The target is an acylphosphatase from Vibrio, with the sequence: MAFCNRLFIVSGLVQGVGFRYQTAHQGLLMGLTGYAKNLNNGDVEVLACGDENQVAEFATWLKKGPKSAFVERLEEVPTEKQATRDFVIL

The starting binder is a nanobody, numbered sequentially along its chain: QVQLVESGGGSVQAGGSLRLSCAASGYTSSNVIYGWFRQAPGKEREGVAALRSTTGTTYYADSVKGRFTVSLDNAKNTVYLQMNSLKPEDTALYYCAAEVFRTDSSGVITANAYWGQGTQVTVSA

Modelled complex:
């Protein structure tokens, strides 16, 4: 079972709309750890750590996002970050 | 001071039409994402439609595609939501939102989100 850590930048109407809360909830439901963090430029940075297949499925979910947000773009960025315990809102 | 003021809500029979307006003021940036959101009692707020001002690109919730149209009059800073073929399920408080992007002299981009007070739409069977 392959474990991975993947970092995403989510752009659109994604701050102030409950996106981070819904994203953290979805991550936990899928058995992942990580975080969802608002960036000053309006993007949300999302770290997802866990089973490779679950992280891939989570990334597919992020492209649509929760009904409360409008995701314009999902971009992946190389990362060495890890989270091992929780999926938090930052 | 940024303000978003919705208007155009009201009551209509199923199959009818309404046009919502959102007059935006208090910022000078032309780089804005406008959104219409709605919330029915006991439900989560959901996105209805959005428009990127710089490209004119529009986005719609699946439940409203083909029935609702978002548009922008840049000269008036007013975003519209034309709602056709209304259903009782469209009954909700409708909010306008704007994510305004500002670039400082060093090229750093910041964004802030603003919300209107909401306008009620009621669709009777």
């Amino acid at each position: 079972m392959a474990f991975c850590n993947r970092l995403f930048i989510v752009s659109g109407l994604v701050q102030g709309v409950g996106f981070r809360y819904q994203t953290a909830h979805q991550g936990l439901l899928m058995g992942l750890t990580g975080y969802a963090k608002n960036l000053n430029n309006g993007d949300v940075e999302v770290l997802a750590c866990g089973d490779e297949n679950q992280v891939a499925e989570f990334a597919t979910w992020l492209k649509k996002g929760p009904k409360s947000a409008f995701v314009e773009r999902l971009e992946e960025v190389p990362t060495e970050k890890q989270a091992t315990r929780d999926f938090v809102i930052l | 001071q940024v303000q978003l003021v919705e208007s155009g809500g009201g009551s209509v029979q199923a199959g009818g039409s309404l046009r919502l307006s959102c007059a935006a003021s208090g910022y000078t940036s032309s780089n804005v994402i406008y959104g219409w959101f709605r919330q029915a009692p006991g439900k989560e707020r959901e996105g209805v439609a959005a428009l990127r001002s710089t490209t004119g690109t529009t986005y719609y919730a699946d439940s409203v595609k083909g029935r609702f149209t978002v548009s922008l009059d840049n000269a008036k800073n007013t975003v519209y939501l034309q709602m056709n073929s209304l259903k009782p399920e469209d009954t909700a408080l409708y909010y306008c939102a704007a994510e305004v992007f500002r670039t400082d002299s060093s090229g750093v981009i910041t964004a802030n989100a603003y919300w209107g007070q909401g306008t009620q739409v009621t669709v009777s069977a």

All structures and binding outcomes described here come from computation, not from measurement.

The first candidate carries Arg52Gly in the binder's CDR2, where the arginine forms a salt bridge with Glu72 on a strand of the target. It is predicted to bind far worse than the starting design, which remains the baseline, the best design so far. The variant cannot be placed reliably on the target. Glycine has no side chain to pair with the carboxylate, so the lost salt bridge is a likely cause.

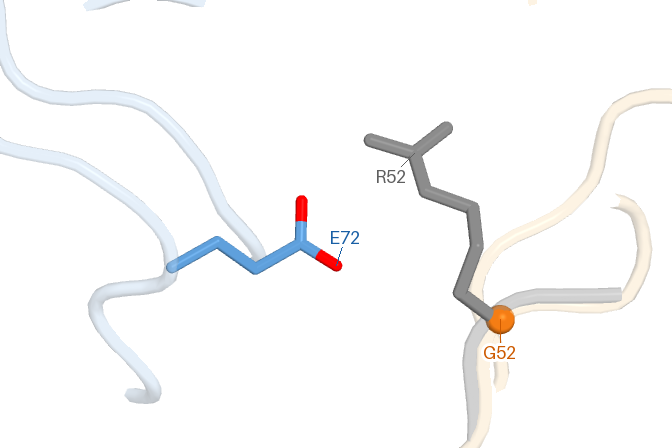
Arg52Gly near target Glu72, overlaid on the baseline's pose, with the old side chain in gray, the new residue in orange and target residues in blue. Here and below, any dashes link polar atoms that lie close in one sampled model; only those that persist from model to model count as bonds in the text.

Ile33Ala shortens a CDR1 side chain that rests against the target's Gly12 and Leu13. This candidate comes out far behind in the prediction, with no dependable binding geometry. A methyl group probably cannot cover the nonpolar patch that isoleucine reaches.

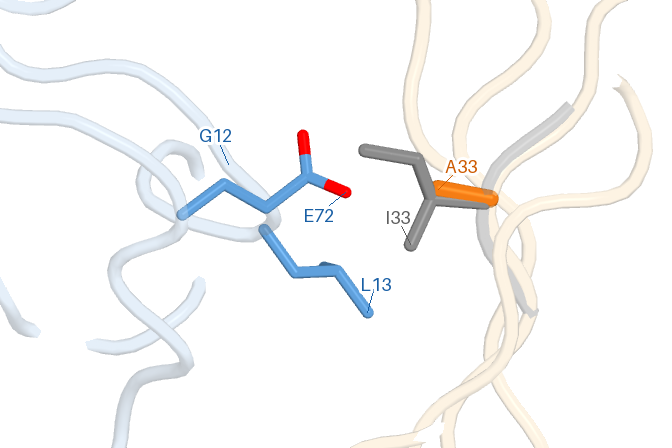
Ile33Ala, overlaid on the baseline's pose, with target Gly12, Leu13 and Glu72.

In CDR3, Ile109Phe replaces a residue that only grazes the target's loop residues Asn40 and Asn41. Predicted binding is worse. The ring does lie against Asn41, while the binder's framework residue Glu46 loses contact with target Lys67. An aromatic ring may gain little from such a polar neighbor.

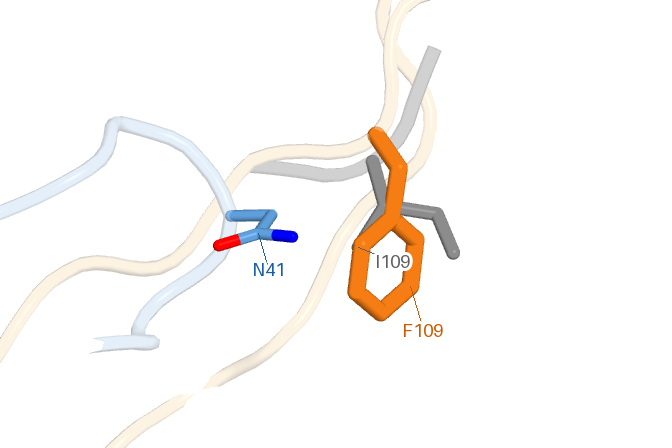
Ile109Phe beside target Asn41.

Ile109Leu exchanges the same lightly contacting isoleucine for its isomer. The candidate comes out behind in the prediction, and its placement is uncertain. Since both leucine and phenylalanine fall short, isoleucine's branching near the backbone may help shape CDR3, although the contacts cannot establish this.

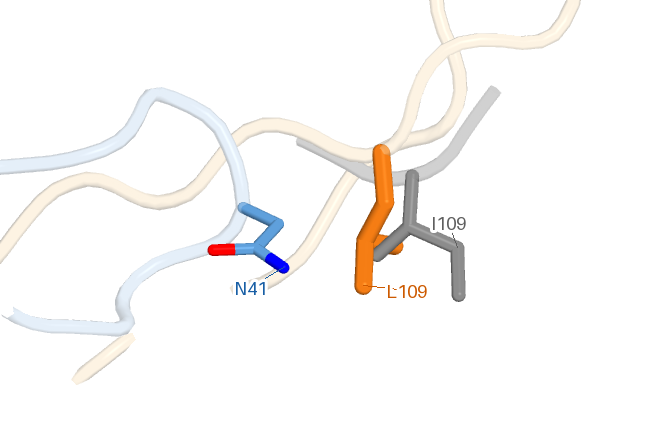
Ile109Leu beside target Asn41.

Thr110Tyr enlarges the next CDR3 residue, which also just brushes Asn40 and Asn41 of the target. Predicted binding is essentially unchanged, and the baseline stays. Tyrosine makes the same faint contact, suggesting that the ring finds little to engage. The contact between binder Glu46 and target Lys67 disappears here too, so its loss alone is unlikely to explain the Ile109Phe result.

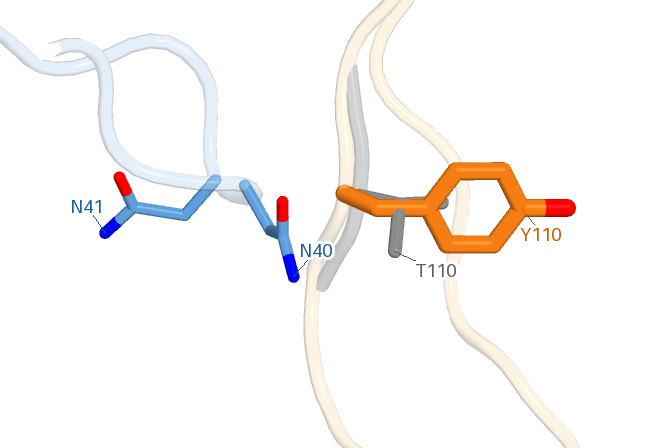
Thr110Tyr with target Asn40 and Asn41.

Ala111Arg alters a CDR3 residue whose backbone hydrogen-bonds to the backbone of target Asn40. The prediction puts this candidate far behind, without a trustworthy pose. Arginine has the same backbone groups, but such a bond requires the chains to approach closely, and a long, charged side chain plausibly gets in the way.

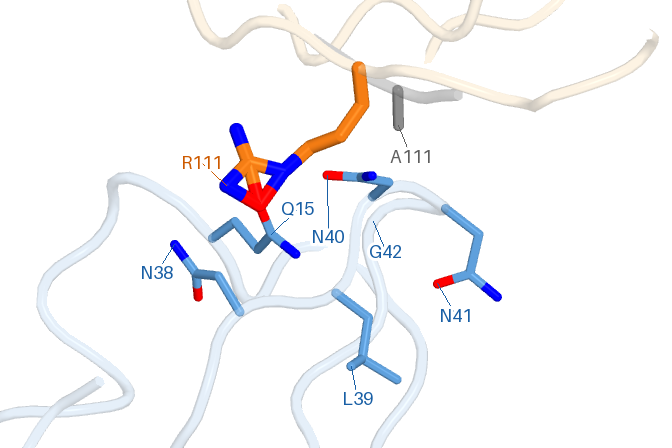
Ala111Arg among target Gln15, Asn38, Leu39, Asn40, Asn41 and Gly42.

Gly35Met+Tyr59Phe changes CDR1 and CDR2 together. The binder's Gly35 has marginal contact with target Leu13, while its Tyr59 lies against Phe70 and Glu72 and hydrogen-bonds to the latter. The pair is predicted to bind far worse, and no clear arrangement emerges. Phenylalanine lacks the bonding hydroxyl and methionine adds bulk where there was none, so either could be responsible.

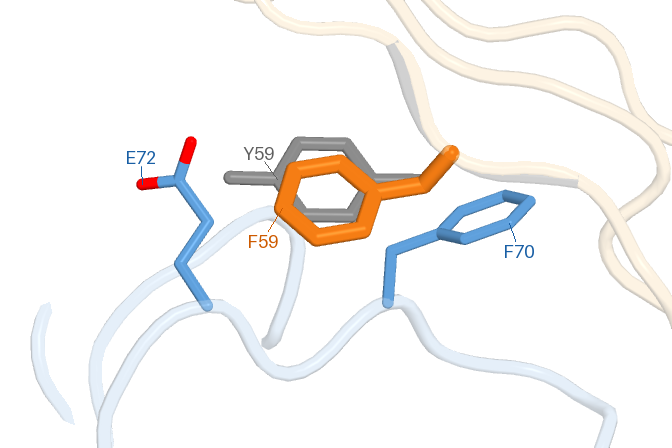
Tyr59Phe, overlaid on the baseline's pose, with target Phe70 and Glu72.

Arg52Thr+Phe101Tyr replaces both the arginine paired with target Glu72 and a CDR3 phenylalanine that skims target Asn41. This candidate falls far behind in the prediction and cannot be positioned with confidence. Threonine is short and uncharged, so the loss of the salt bridge could suffice, as with glycine. The effect of Phe101Tyr cannot be separated out.

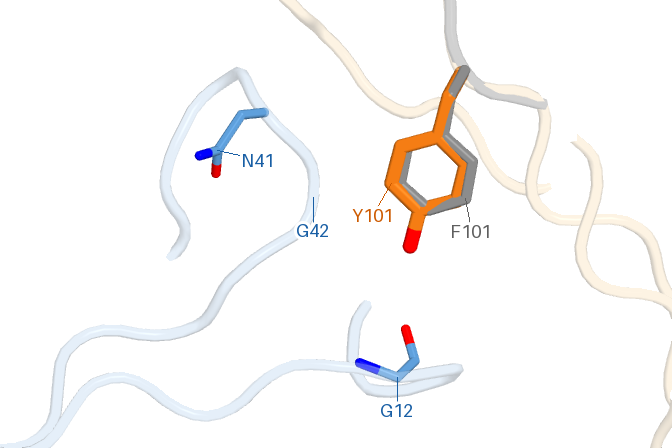
Phe101Tyr, overlaid on the baseline's pose, with target Gly12, Asn41 and Gly42.

Glu99Gln removes a negative charge from CDR3, at a residue in loose contact with the target's Gly12, Leu13, Val14, Gln15 and Gly42. The candidate is predicted to bind far better and becomes the baseline. Gln99 forms a hydrogen bond to the backbone of Gly12. The likely explanation is that a carboxylate is costly to bury against these uncharged residues, whereas an amide of similar size avoids that cost and can donate a hydrogen bond.

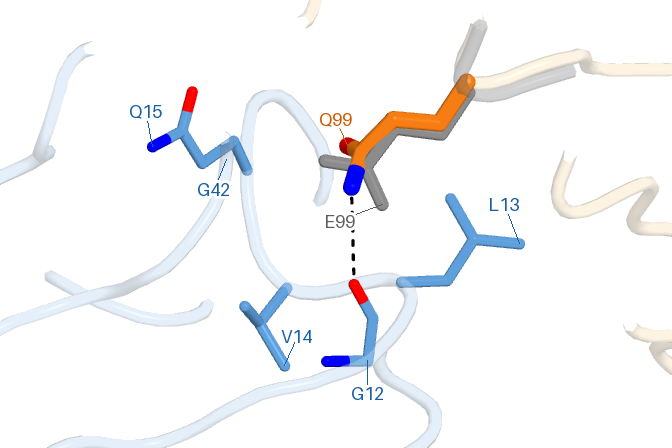
Glu99Gln with target Gly12, Leu13, Val14, Gln15 and Gly42.

On this baseline, Arg52Lys swaps the binder's salt-bridge partner for target Glu72 for another positive residue. Binding is predicted to be far worse. Lysine lies against Glu72 and still forms the salt bridge, but the binder's Tyr59 loses its hydrogen bond to that glutamate. Charge alone therefore seems insufficient: arginine's broad, flat guanidinium group may hold Glu72 where the tyrosine can also reach it.

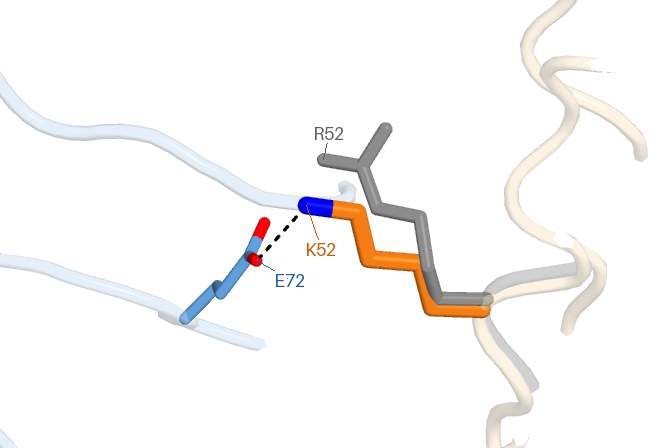
Arg52Lys beside target Glu72.

Tyr34His+Phe101Trp changes two aromatic residues at the margin of the interface, Tyr34 in CDR1 near target Leu13 and Phe101 in CDR3 near target Asn41. The combination comes out behind in the prediction. Trp101 hydrogen-bonds to the backbone of Asn41, but the binder's Ile109 no longer rests on that residue, and His34 has no persistent contact with the target. The new bond apparently fails to offset other costs, which could stem from either mutation.

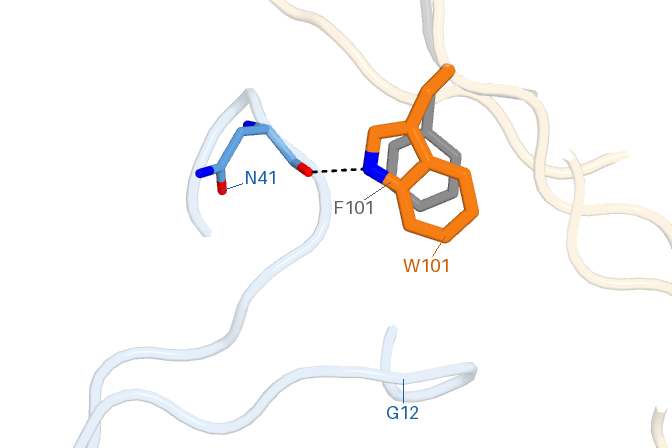
Phe101Trp with target Gly12 and Asn41.

Gly35Pro places a rigid residue at the CDR1 position that lightly meets target Leu13. It is predicted to bind far worse, with no reliable pose. Proline restricts the backbone and removes its amide hydrogen, which may distort this part of the nanobody. The earlier candidate containing Met35 is also consistent with a need for glycine, though it carried a second mutation.

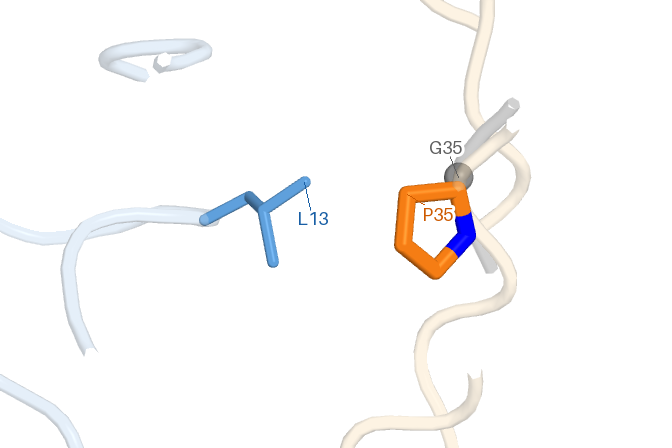
Gly35Pro beside target Leu13.

Gln99Phe substitutes an aromatic ring for the CDR3 amide bonded to the backbone of target Gly12. The candidate ends up far behind in the prediction, and its position on the target is unresolved. Phenylalanine cannot make that bond, and its wide, rigid ring may be too large for the space beside the target's loop.

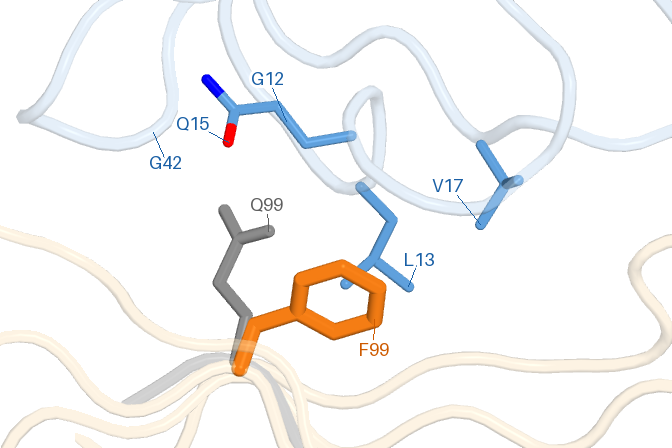
Gln99Phe among target Gly12, Leu13, Gln15, Val17 and Gly42.

Tyr34Gly strips the side chain from a CDR1 residue that scarcely reaches target Leu13. Predicted binding is far worse. Gly34 makes no lasting contact, and the binder's Gln99 shifts its hydrogen bond from the backbone of target Gly12 to that of Gly42. With so little direct contact to lose, the tyrosine probably matters by supporting the binder's own loops, a role that histidine may also fill poorly.

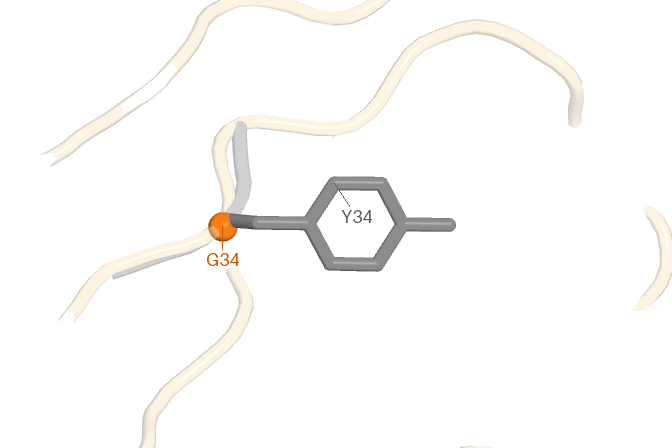
Tyr34Gly, with no target residue near enough to be drawn.

Phe101Ser puts a small polar residue in place of the CDR3 ring that grazes target Asn41. This candidate is predicted to bind better and becomes the baseline, retaining Gln99. Ser101 has no consistent contact with the target, and the binder's Glu44 loses its hydrogen bond to target Gln22, so the contacts do not explain the gain. Less bulk may let CDR3 settle more easily, which would fit the lack of improvement in the candidates with tyrosine or tryptophan here.

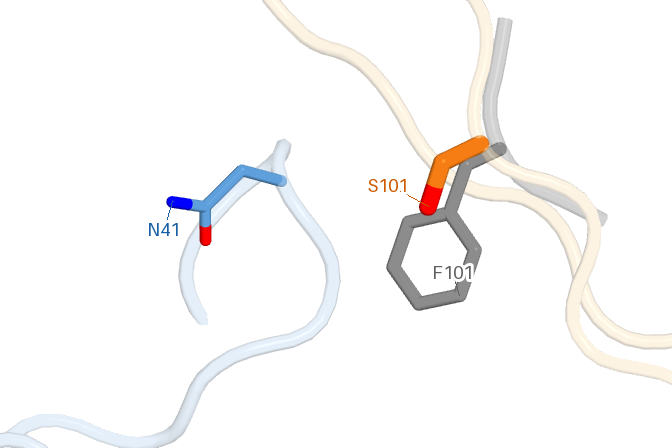
Phe101Ser beside target Asn41.

Gln99Leu+Arg102Pro changes two CDR3 residues, the glutamine that bonds to target Gly12 in its earlier pose and an arginine with no regular target contact. The pair comes out ahead in the prediction, and both mutations join Ser101 in the baseline. Leu99 nestles against the target's Leu13 and Gln15, and Pro102 against Asn41. New hydrogen bonds run from the binder's Arg45, Ser101 and Trp115 to the backbones of target Val17, Asn41 and Gly16, respectively, while binder Ile109 and Ala111 cease to lean on Asn41. Leucine may fit a space too tight for phenylalanine, and proline may stiffen the loop, but neither can be credited alone.

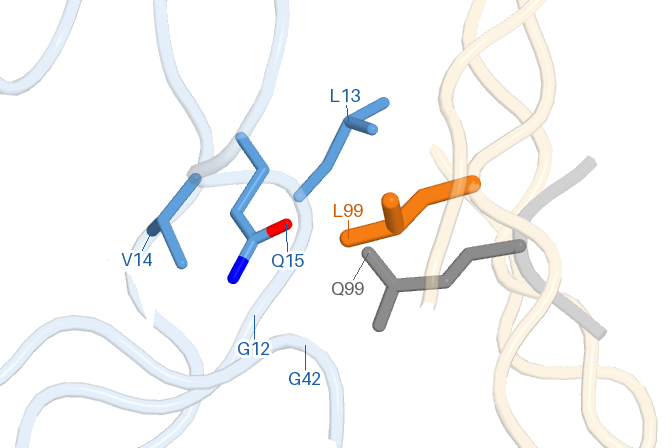
Gln99Leu with target Gly12, Leu13, Val14, Gln15 and Gly42.

Tyr59Lys+Leu99Met replaces the CDR2 tyrosine that covers target Phe70 and bonds to Glu72, along with the CDR3 leucine resting on target Leu13 and Gln15. The candidate is predicted to bind far worse, and the baseline stands. Met99 keeps leucine's contacts and adds Gly42, while Lys59 lies along Phe70 and Val71 and bonds to the Val71 backbone. The binder's Arg52 now presses on Glu72, but its Ile33 loses that contact and Ser101 loses its bond to Asn41. Disruption around Glu72 is a plausible cause, although methionine's share is unknown.

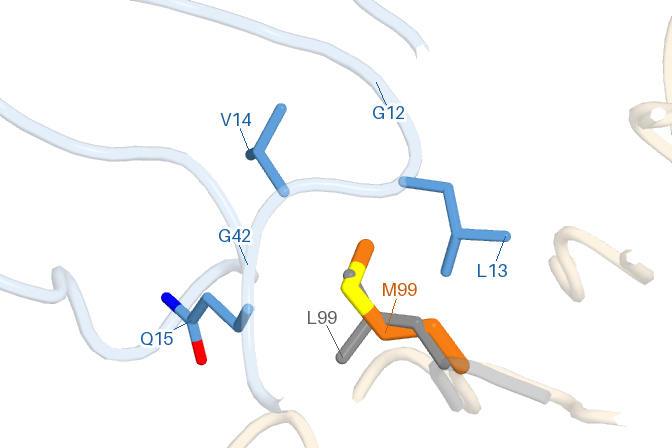
Leu99Met with target Gly12, Leu13, Val14, Gln15 and Gly42.

The best design overall carries Glu99Leu+Phe101Ser+Arg102Pro relative to the start. It is predicted to bind far better than the starting nanobody, with a confidently modelled interface, and its sequence is: QVQLVESGGGSVQAGGSLRLSCAASGYTSSNVIYGWFRQAPGKEREGVAALRSTTGTTYYADSVKGRFTVSLDNAKNTVYLQMNSLKPEDTALYYCAALVSPTDSSGVITANAYWGQGTQVTVSA

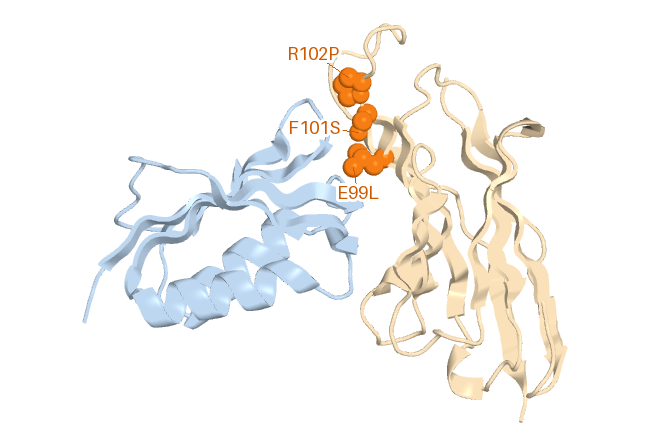
The whole final complex, with the target in pale blue, the binder in pale orange and the side chains that differ from the start as orange spheres.

Against this target, the predictions favor a binder that meets Glu72 with arginine at position 52, accompanied by Tyr59, which hydrogen-bonds to Glu72 and joins Ala50 against Phe70. They also favor nonpolar cover for the target's Leu13, Val17 and Phe70, shared among the binder's Ile33, Phe37 and Trp115. Position 99 does best with an uncharged side chain of moderate size: glutamine, or leucine in combination with Pro102. Near the target's Asn40 and Asn41, the preferred CDR3 has a small Ser101 and Ala111, both bonded to the target backbone, and keeps Ile109, while position 110 tolerates threonine or tyrosine. In the final model, the framework adds backbone bonds from Gly47 to target Lys67, from Arg45 to Val17 and from Trp115 to Gly16, and a salt bridge from Asp62 to Lys64, though these positions are not varied.

The predictions disfavor replacing the binder's Arg52, even with lysine, and trimming Ile33. They also argue against a negative charge or an aromatic ring at 99, a bulky residue at 101 and a long, charged one at 111. Tyr34 and Gly35 appear best left in place, despite how little of the target they touch.